# Mutating a nanobody at its interface with a ParE-like toxin

The starting design is a 119-residue nanobody that sets all three CDR loops against the strands and neighbouring helices of a bacterial ParE-like toxin domain-containing protein.

Target sequence: MTSRTTERFRSAYANLPDQVRRRVREAYRRFRDNPRHPSLQFRQVHTARPIYSARVGLGYRALAVIEGELIIWFWIGTHAEYDRLLRSL

Starting nanobody: EVQLVESGGGVVQPGGSLRLSCAASGSSFSIFIMYWYRQAAGIERELIATIFDDGLKKYVDSVKGRFTISRDNSENTMYLQMNSLRAEDTGLYYCAALAQVRGSLKYYWGQGTLVTVSS

This is the structural model for those sequences.
Amino acid sequence: MTSRTTERFRSAYANLPDQVRRRVREAYRRFRDNPRHPSLQFRQVHTARPIYSARVGLGYRALAVIEGELIIWFWIGTHAEYDRLLRSL
Amino acid sequence: EVQLVESGGGVVQPGGSLRLSCAASGSSFSIFIMYWYRQAAGIERELIATIFDDGLKKYVDSVKGRFTISRDNSENTMYLQMNSLRAEDTGLYYCAALAQVRGSLKYYWGQGTLVTVSS
């Protein structure tokens, strides 16, 4: 499975606090080694569409879509933002 | 809310070309992913092409090499260039988007534009 990020994800990442950015890089490394790593809590969060969530830590989560062998990370933010975002899915 | 409006459908002979457009409008929205779907009579709507906000593109095998998806982020408009059209390409073509609107993530759909390929 090949991982990519969108421009919006990269822009949001650049605006994160430094210690959160470090946790994102660690989470990506764990994901590349083992997507089922327990700390990631990687799971599908839409009943029909291939939208997935991963835990970054420090109260942050990331969202991705899977398209074939490709996973595309398109969003990152706080748990509060994440809860609000998913209420309409 | 986001409104998606398709245009460019019509009648064309086999081997011909059409260019479809999908314009997104509304307030306070961010579009992450845009899609083209098509629906032939009696068949479920099928995904045919996907484009991400950084220009990455994905196609189903049946259109690969004949269709080109593109996107103008400054105009919030997506295009589908369809070349070498075949009778089996006939159907209703839908634009769709995964977008964030006022903090909510939703899929949005257009009403469709009809493409008829007939001799």

All structures and binding outcomes here are computed, and none has been measured. Numbering runs sequentially along each chain, without an antibody scheme.

CDR1 lies against target R8, V65 and F74. CDR2 covers target I72 and pairs two aspartates with target R4 and R8. CDR3 spans a hydrophobic patch formed by the target's strand residues I51 and F74, helical L85 and loop residue L89.

## Round 1: L105->N

L105 in CDR3 rests against target F74, L85 and L89, and its backbone hydrogen-bonds to target L85 and S88. In the L105->N variant, predicted recognition of the target is far poorer. No reliable pose emerges, but a polar amide probably suits this greasy patch badly.

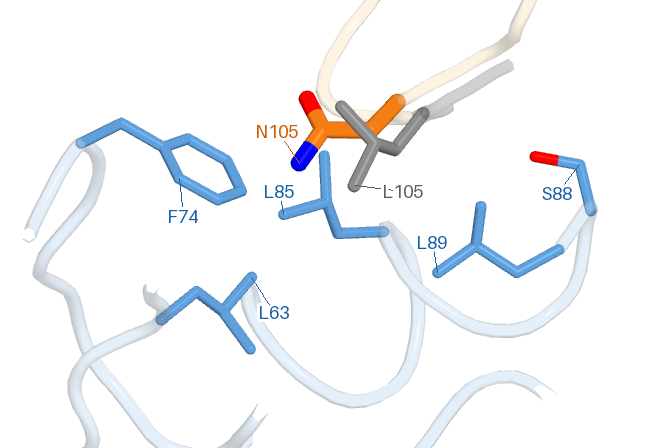
L105->N laid onto the earlier design's pose, with the old side chain gray, the new one orange and target residues including F74, L85 and L89 blue. In every panel, a dashed line is a polar contact in that particular model; the text goes by what most predictions agree on, which may be fewer bonds.

## Round 2: L98->F + L105->F

Both CDR3 leucines touch target F74, and L98 also reaches target I51. The pair greatly weakens the modelled interaction. The binder cannot be placed with confidence; two rings may crowd the patch, though neither can be blamed individually.

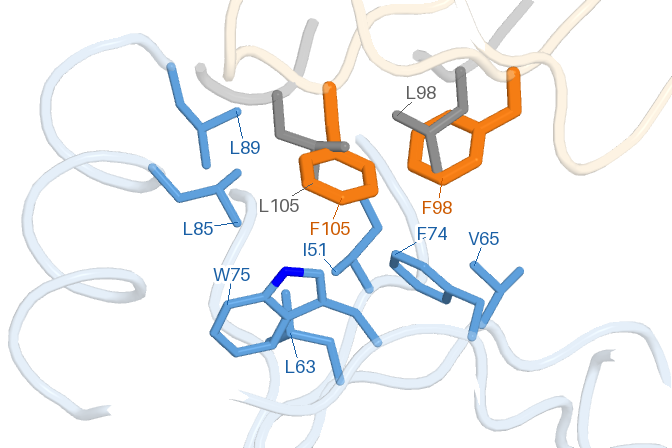
L98->F + L105->F with target I51, V65, F74 and L85.

## Round 3: D53->V

D53 in CDR2 hydrogen-bonds to the backbone of target E7 and forms a salt bridge with target R8. With D53->V in place, predicted binding falls. The pose is uncertain, but valine's side chain can make neither interaction, which likely explains the loss.

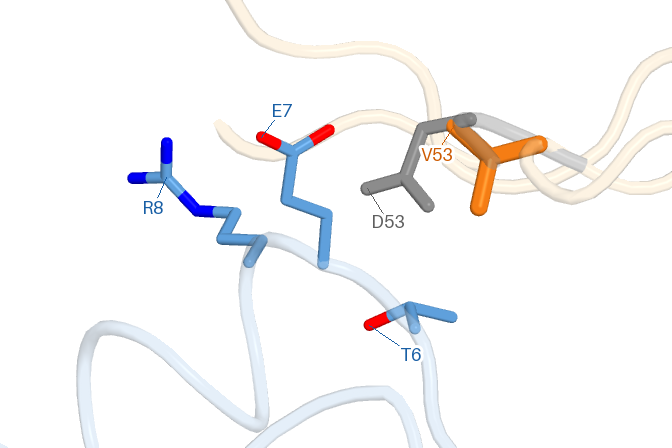
D53->V with target T6, E7 and R8.

## Round 4: L105->I

This mutation puts an isomer of leucine where the binder meets target F74, L85 and L89. L105->I disfavors binding in the model. There is no dependable pose to inspect, though the result suggests that shape matters here as well as hydrophobicity.

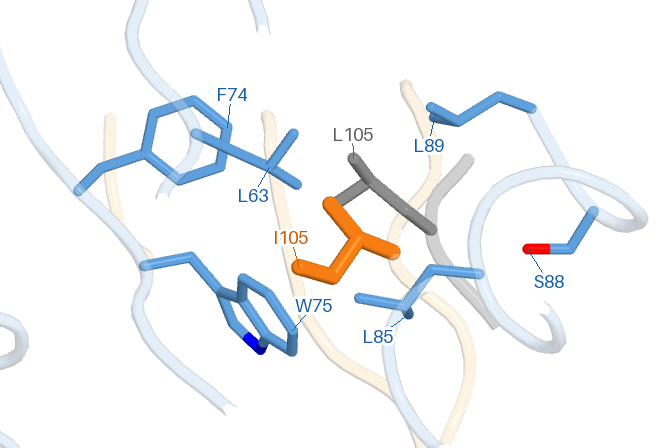
L105->I with target F74, L85 and L89.

## Round 5: Q100->L + Y107->D

In CDR3, Q100 touches target L85, while Y107 lies against target R49 and I51. Computed recognition is poorer in this variant, and its placement is unresolved. Trading a ring for a charge beside target I51 could be costly, but the two effects cannot be separated.

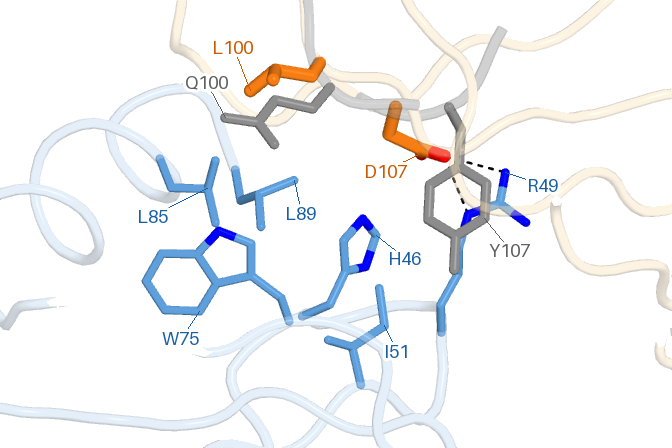
Q100->L + Y107->D with target R49, I51 and L85.

## Round 6: F32->L

F32 in CDR1 contacts target R8 and F74. The mutation is predicted to weaken the interaction, so the starting design remains the running best. Without a trustworthy pose, we can only suppose that leucine fills this space less well than a flat ring.

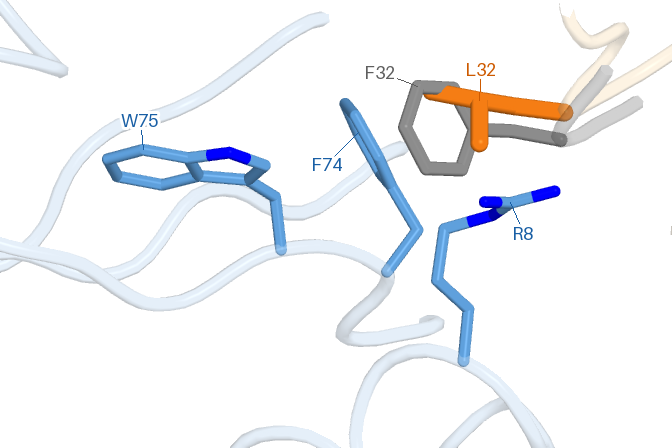
F32->L with target R8, F74 and W75.

## Round 7: L56->F + Q100->E

L56 in CDR2 leans on target R4, and Q100 on target L85. With both mutations in place, predicted binding rises, and this becomes the running best.

F56 keeps target R4 and adds target L70, while E100 still touches target L85. A hydrogen bond to target R8 passes from binder I31 to S30, and L98 loses target I51. The ring's greater reach plausibly helps, although the glutamate may contribute too.

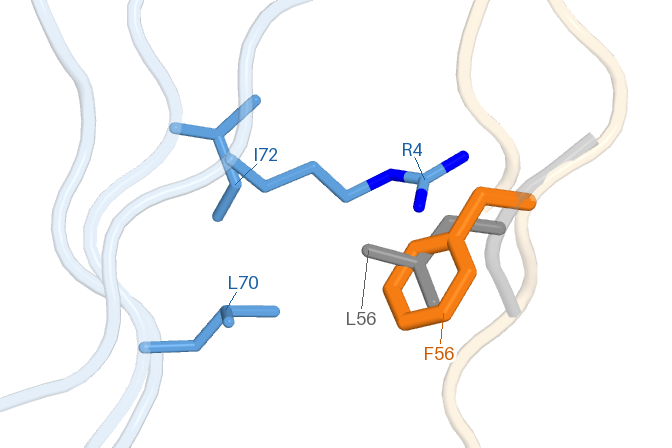
L56->F with target R4, L70 and I72.

## Round 8: I33->S + E100->N

I33 in CDR1 sits on the target's strand residue V65, and E100 on target L85. Together these mutations strongly disfavor modelled binding. No convincing pose results. Serine may leave hydrophobic strand surface uncovered, but the change at position 100 could also matter.

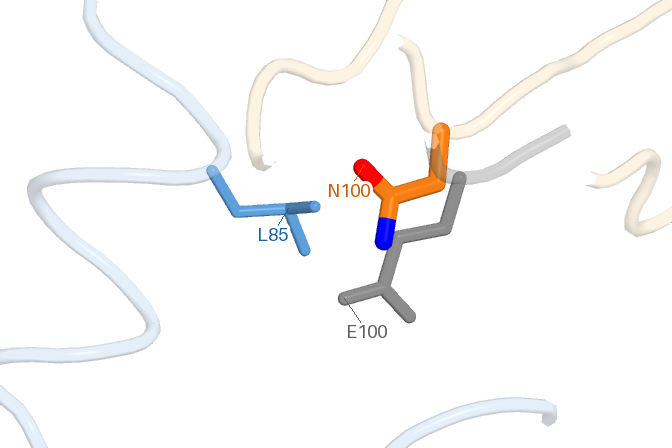
E100->N with target L85.

## Round 9: F52->L

F52 in CDR2 lies against target I72. In the F52->L variant, predicted recognition is far better, and the mutation is carried forward. Leucine retains target I72 and adds target T6, suggesting that a smaller, branched side chain fits between them more comfortably.

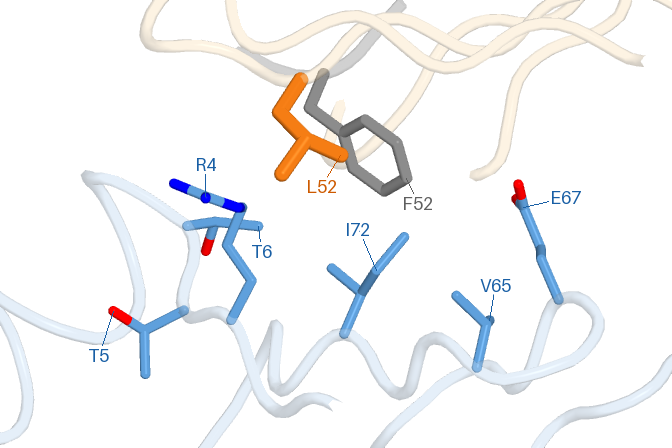
F52->L with target T6, V65 and I72.

## Round 10: I33->T

In the running best, I33 touches target V65 and I72. This mutation sharply weakens the computed interaction. Threonine holds only target I72. Elsewhere, E100's packing and L105's backbone hydrogen bond with target L85 disappear, and binder D53 sits near the like charge of target E7. The strands appear to need a full hydrophobic side chain here.

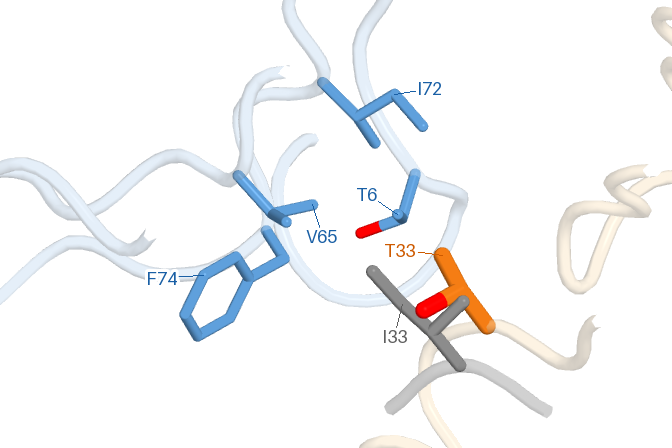
I33->T with target T6, V65, I72 and F74.

## Round 11: K58->R

K58 in CDR2 rests on target L70. With K58->R in place, predicted binding stays about level, and the running best keeps lysine. Arginine makes the same contact, presumably because either residue's aliphatic stem will serve.

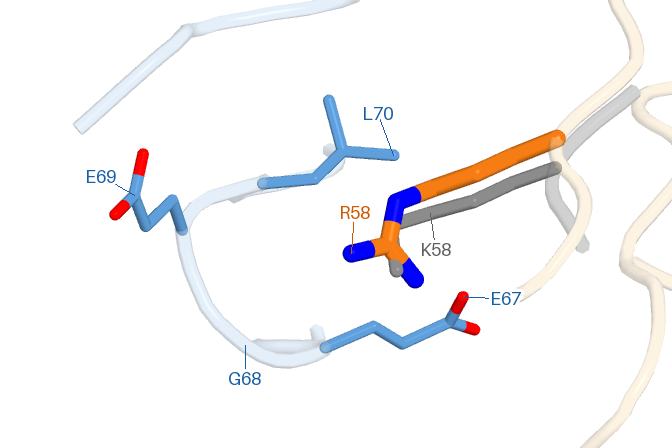
K58->R with target E67, E69 and L70.

## Round 12: Y35->S + D53->R

Y35 in CDR1 only grazes target V65 and E67. D53 nestles against target T6 and E7, hydrogen-bonding to the backbone of target E7 and R8. The pair heavily disfavors predicted binding.

The binder shifts: S35 hydrogen-bonds to target E67 and D54 gains a salt bridge with target R4, but R53 hardly reaches target E7 and F32 leaves target F74. Arginine probably cannot replace aspartate as an acceptor at the start of this helix, though the serine's share is unknown.

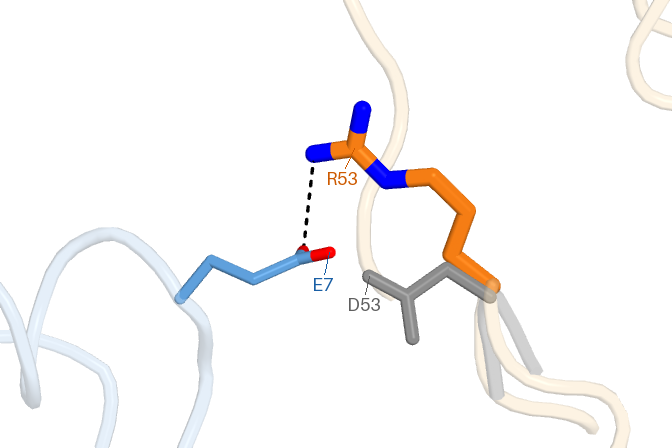
D53->R with target E7, the old binder laid onto the new pose.

## Round 13: L105->N

L105 now contacts target I51, F74, L85, L86 and L89. In this background, modelled recognition is far poorer with asparagine. N105 keeps only target F74 and L85, and E100 loses target L85. A new hydrogen bond from binder S104 to target S88 apparently cannot repay the lost hydrophobic burial.

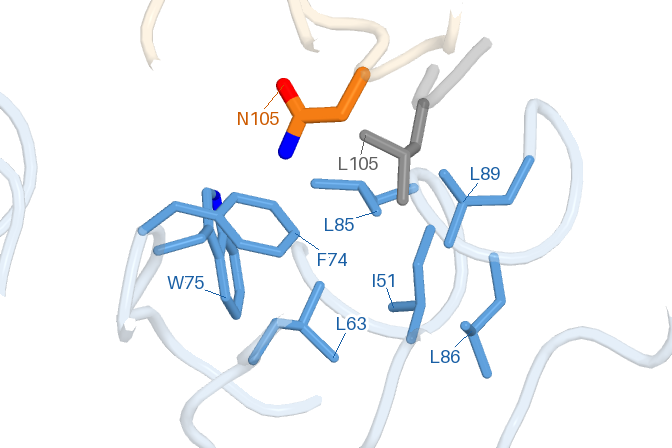
L105->N with target I51, F74, L85, L86 and L89.

## Round 14: F56->H

F56 spans target R4 and L70. Histidine is predicted to weaken the interaction. It stays against target R4 and hydrogen-bonds to it, but loses target L70, while binder D53 comes close to the negative charge of target E7. The nonpolar contact seems worth more than the added bond.

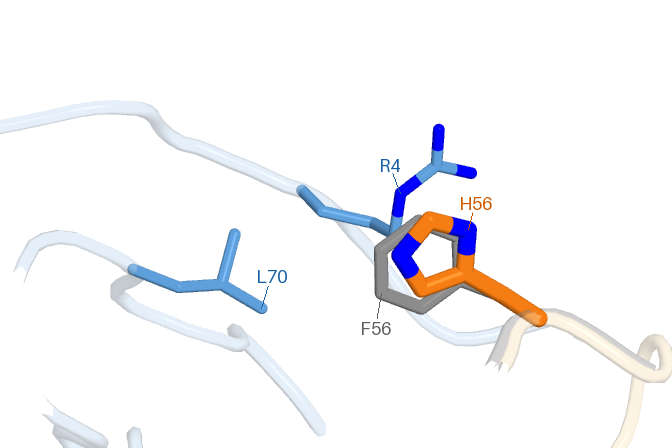
F56->H with target R4 and L70.

## Round 15: F32->L + Y35->L

F32 touches target R8, F74 and W75, while Y35 brushes target V65 and E67. With both leucines in place, computed binding falls steeply.

L32 loses target W75, and L35 settles against target E67. Binder Y37 and Y107 gain hydrogen bonds to that glutamate, but binder T50 lets go of it, and E100 leaves target L85. F32->L was unfavorable alone, so it probably bears part of the cost.

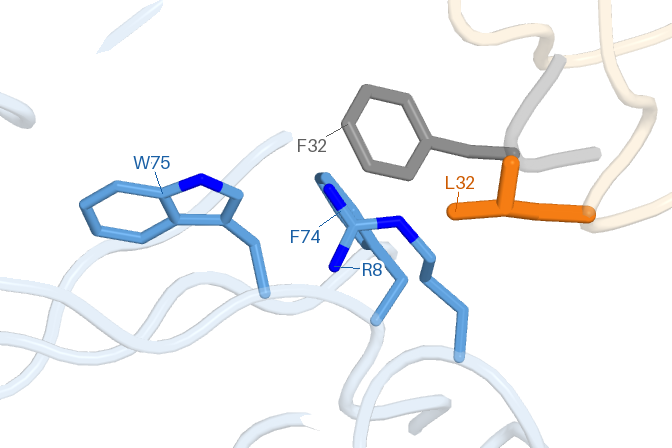
F32->L with target R8, F74 and W75.

## Round 16: F56->M

Here a flexible side chain replaces the ring lying across target R4 and L70. F56->M disfavors binding in the model. Methionine touches only target R4 and, like histidine, misses target L70, which supports the idea that bridging both matters.

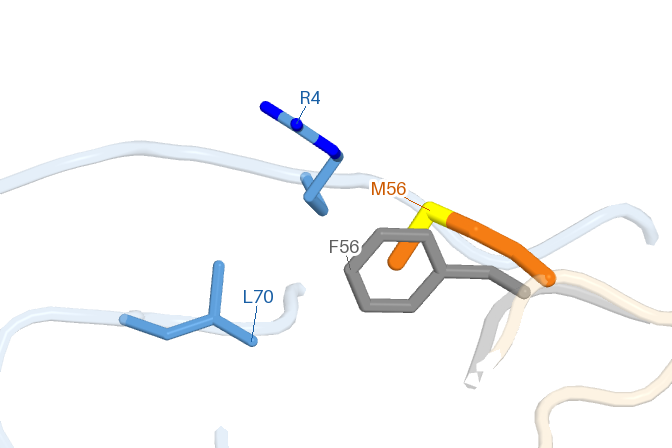
F56->M with target R4 and L70.

## Round 17: L98->M

In the running best, L98 contacts only target F74. Predicted recognition is better in the L98->M variant, and the mutation is kept. Methionine touches both target V65 and F74, likely helped by its longer, unbranched chain.

The neighbours adjust as well. Binder I31 and E100 gain contacts with target R8 as S30 and F32 lose theirs, I33 picks up target T6, and F32 leaves target F74.

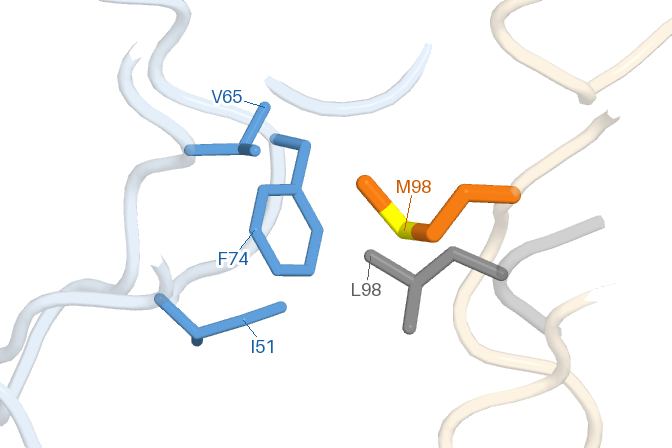
L98->M with target I51, V65 and F74.

## The design carrying F52->L + L56->F + L98->M + Q100->E

The best design overall has a confidently modelled interface and is predicted to bind far better than the start.

Final sequence: EVQLVESGGGVVQPGGSLRLSCAASGSSFSIFIMYWYRQAAGIERELIATILDDGFKKYVDSVKGRFTISRDNSENTMYLQMNSLRAEDTGLYYCAAMAEVRGSLKYYWGQGTLVTVSS

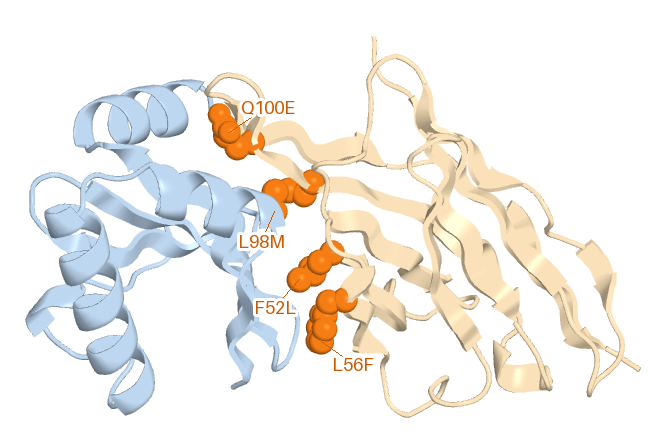
The whole final complex, with the target pale blue, the binder pale orange and side chains that differ from the start as orange spheres.

## What this target wants from a binder

The predictions favor closely fitted hydrophobic side chains: leucine at 105 for target I51, F74, L85 and L89, methionine at 98 for target V65 and F74, and isoleucine at 33 with leucine at 52 around target I72. Phenylalanine at 56 bridges target R4 and L70, while position 58 accepts lysine or arginine.

Around that core, they favor aspartate at 53 against the backbone of target E7 and R8. The final model also pairs binder E100 with target R8, D54 with target R10, Y35 with target E67, and Y107 with target R49 and I51, although no round isolates those contributions.

The predictions argue against small polar residues at 33 and 105, valine at 53, and replacements at 56 that give up target L70. They also prefer phenylalanine to leucine at 32, though its contacts fade in the final model. Hydrophobicity alone appears insufficient, since even isoleucine is a poorer substitute for leucine at 105.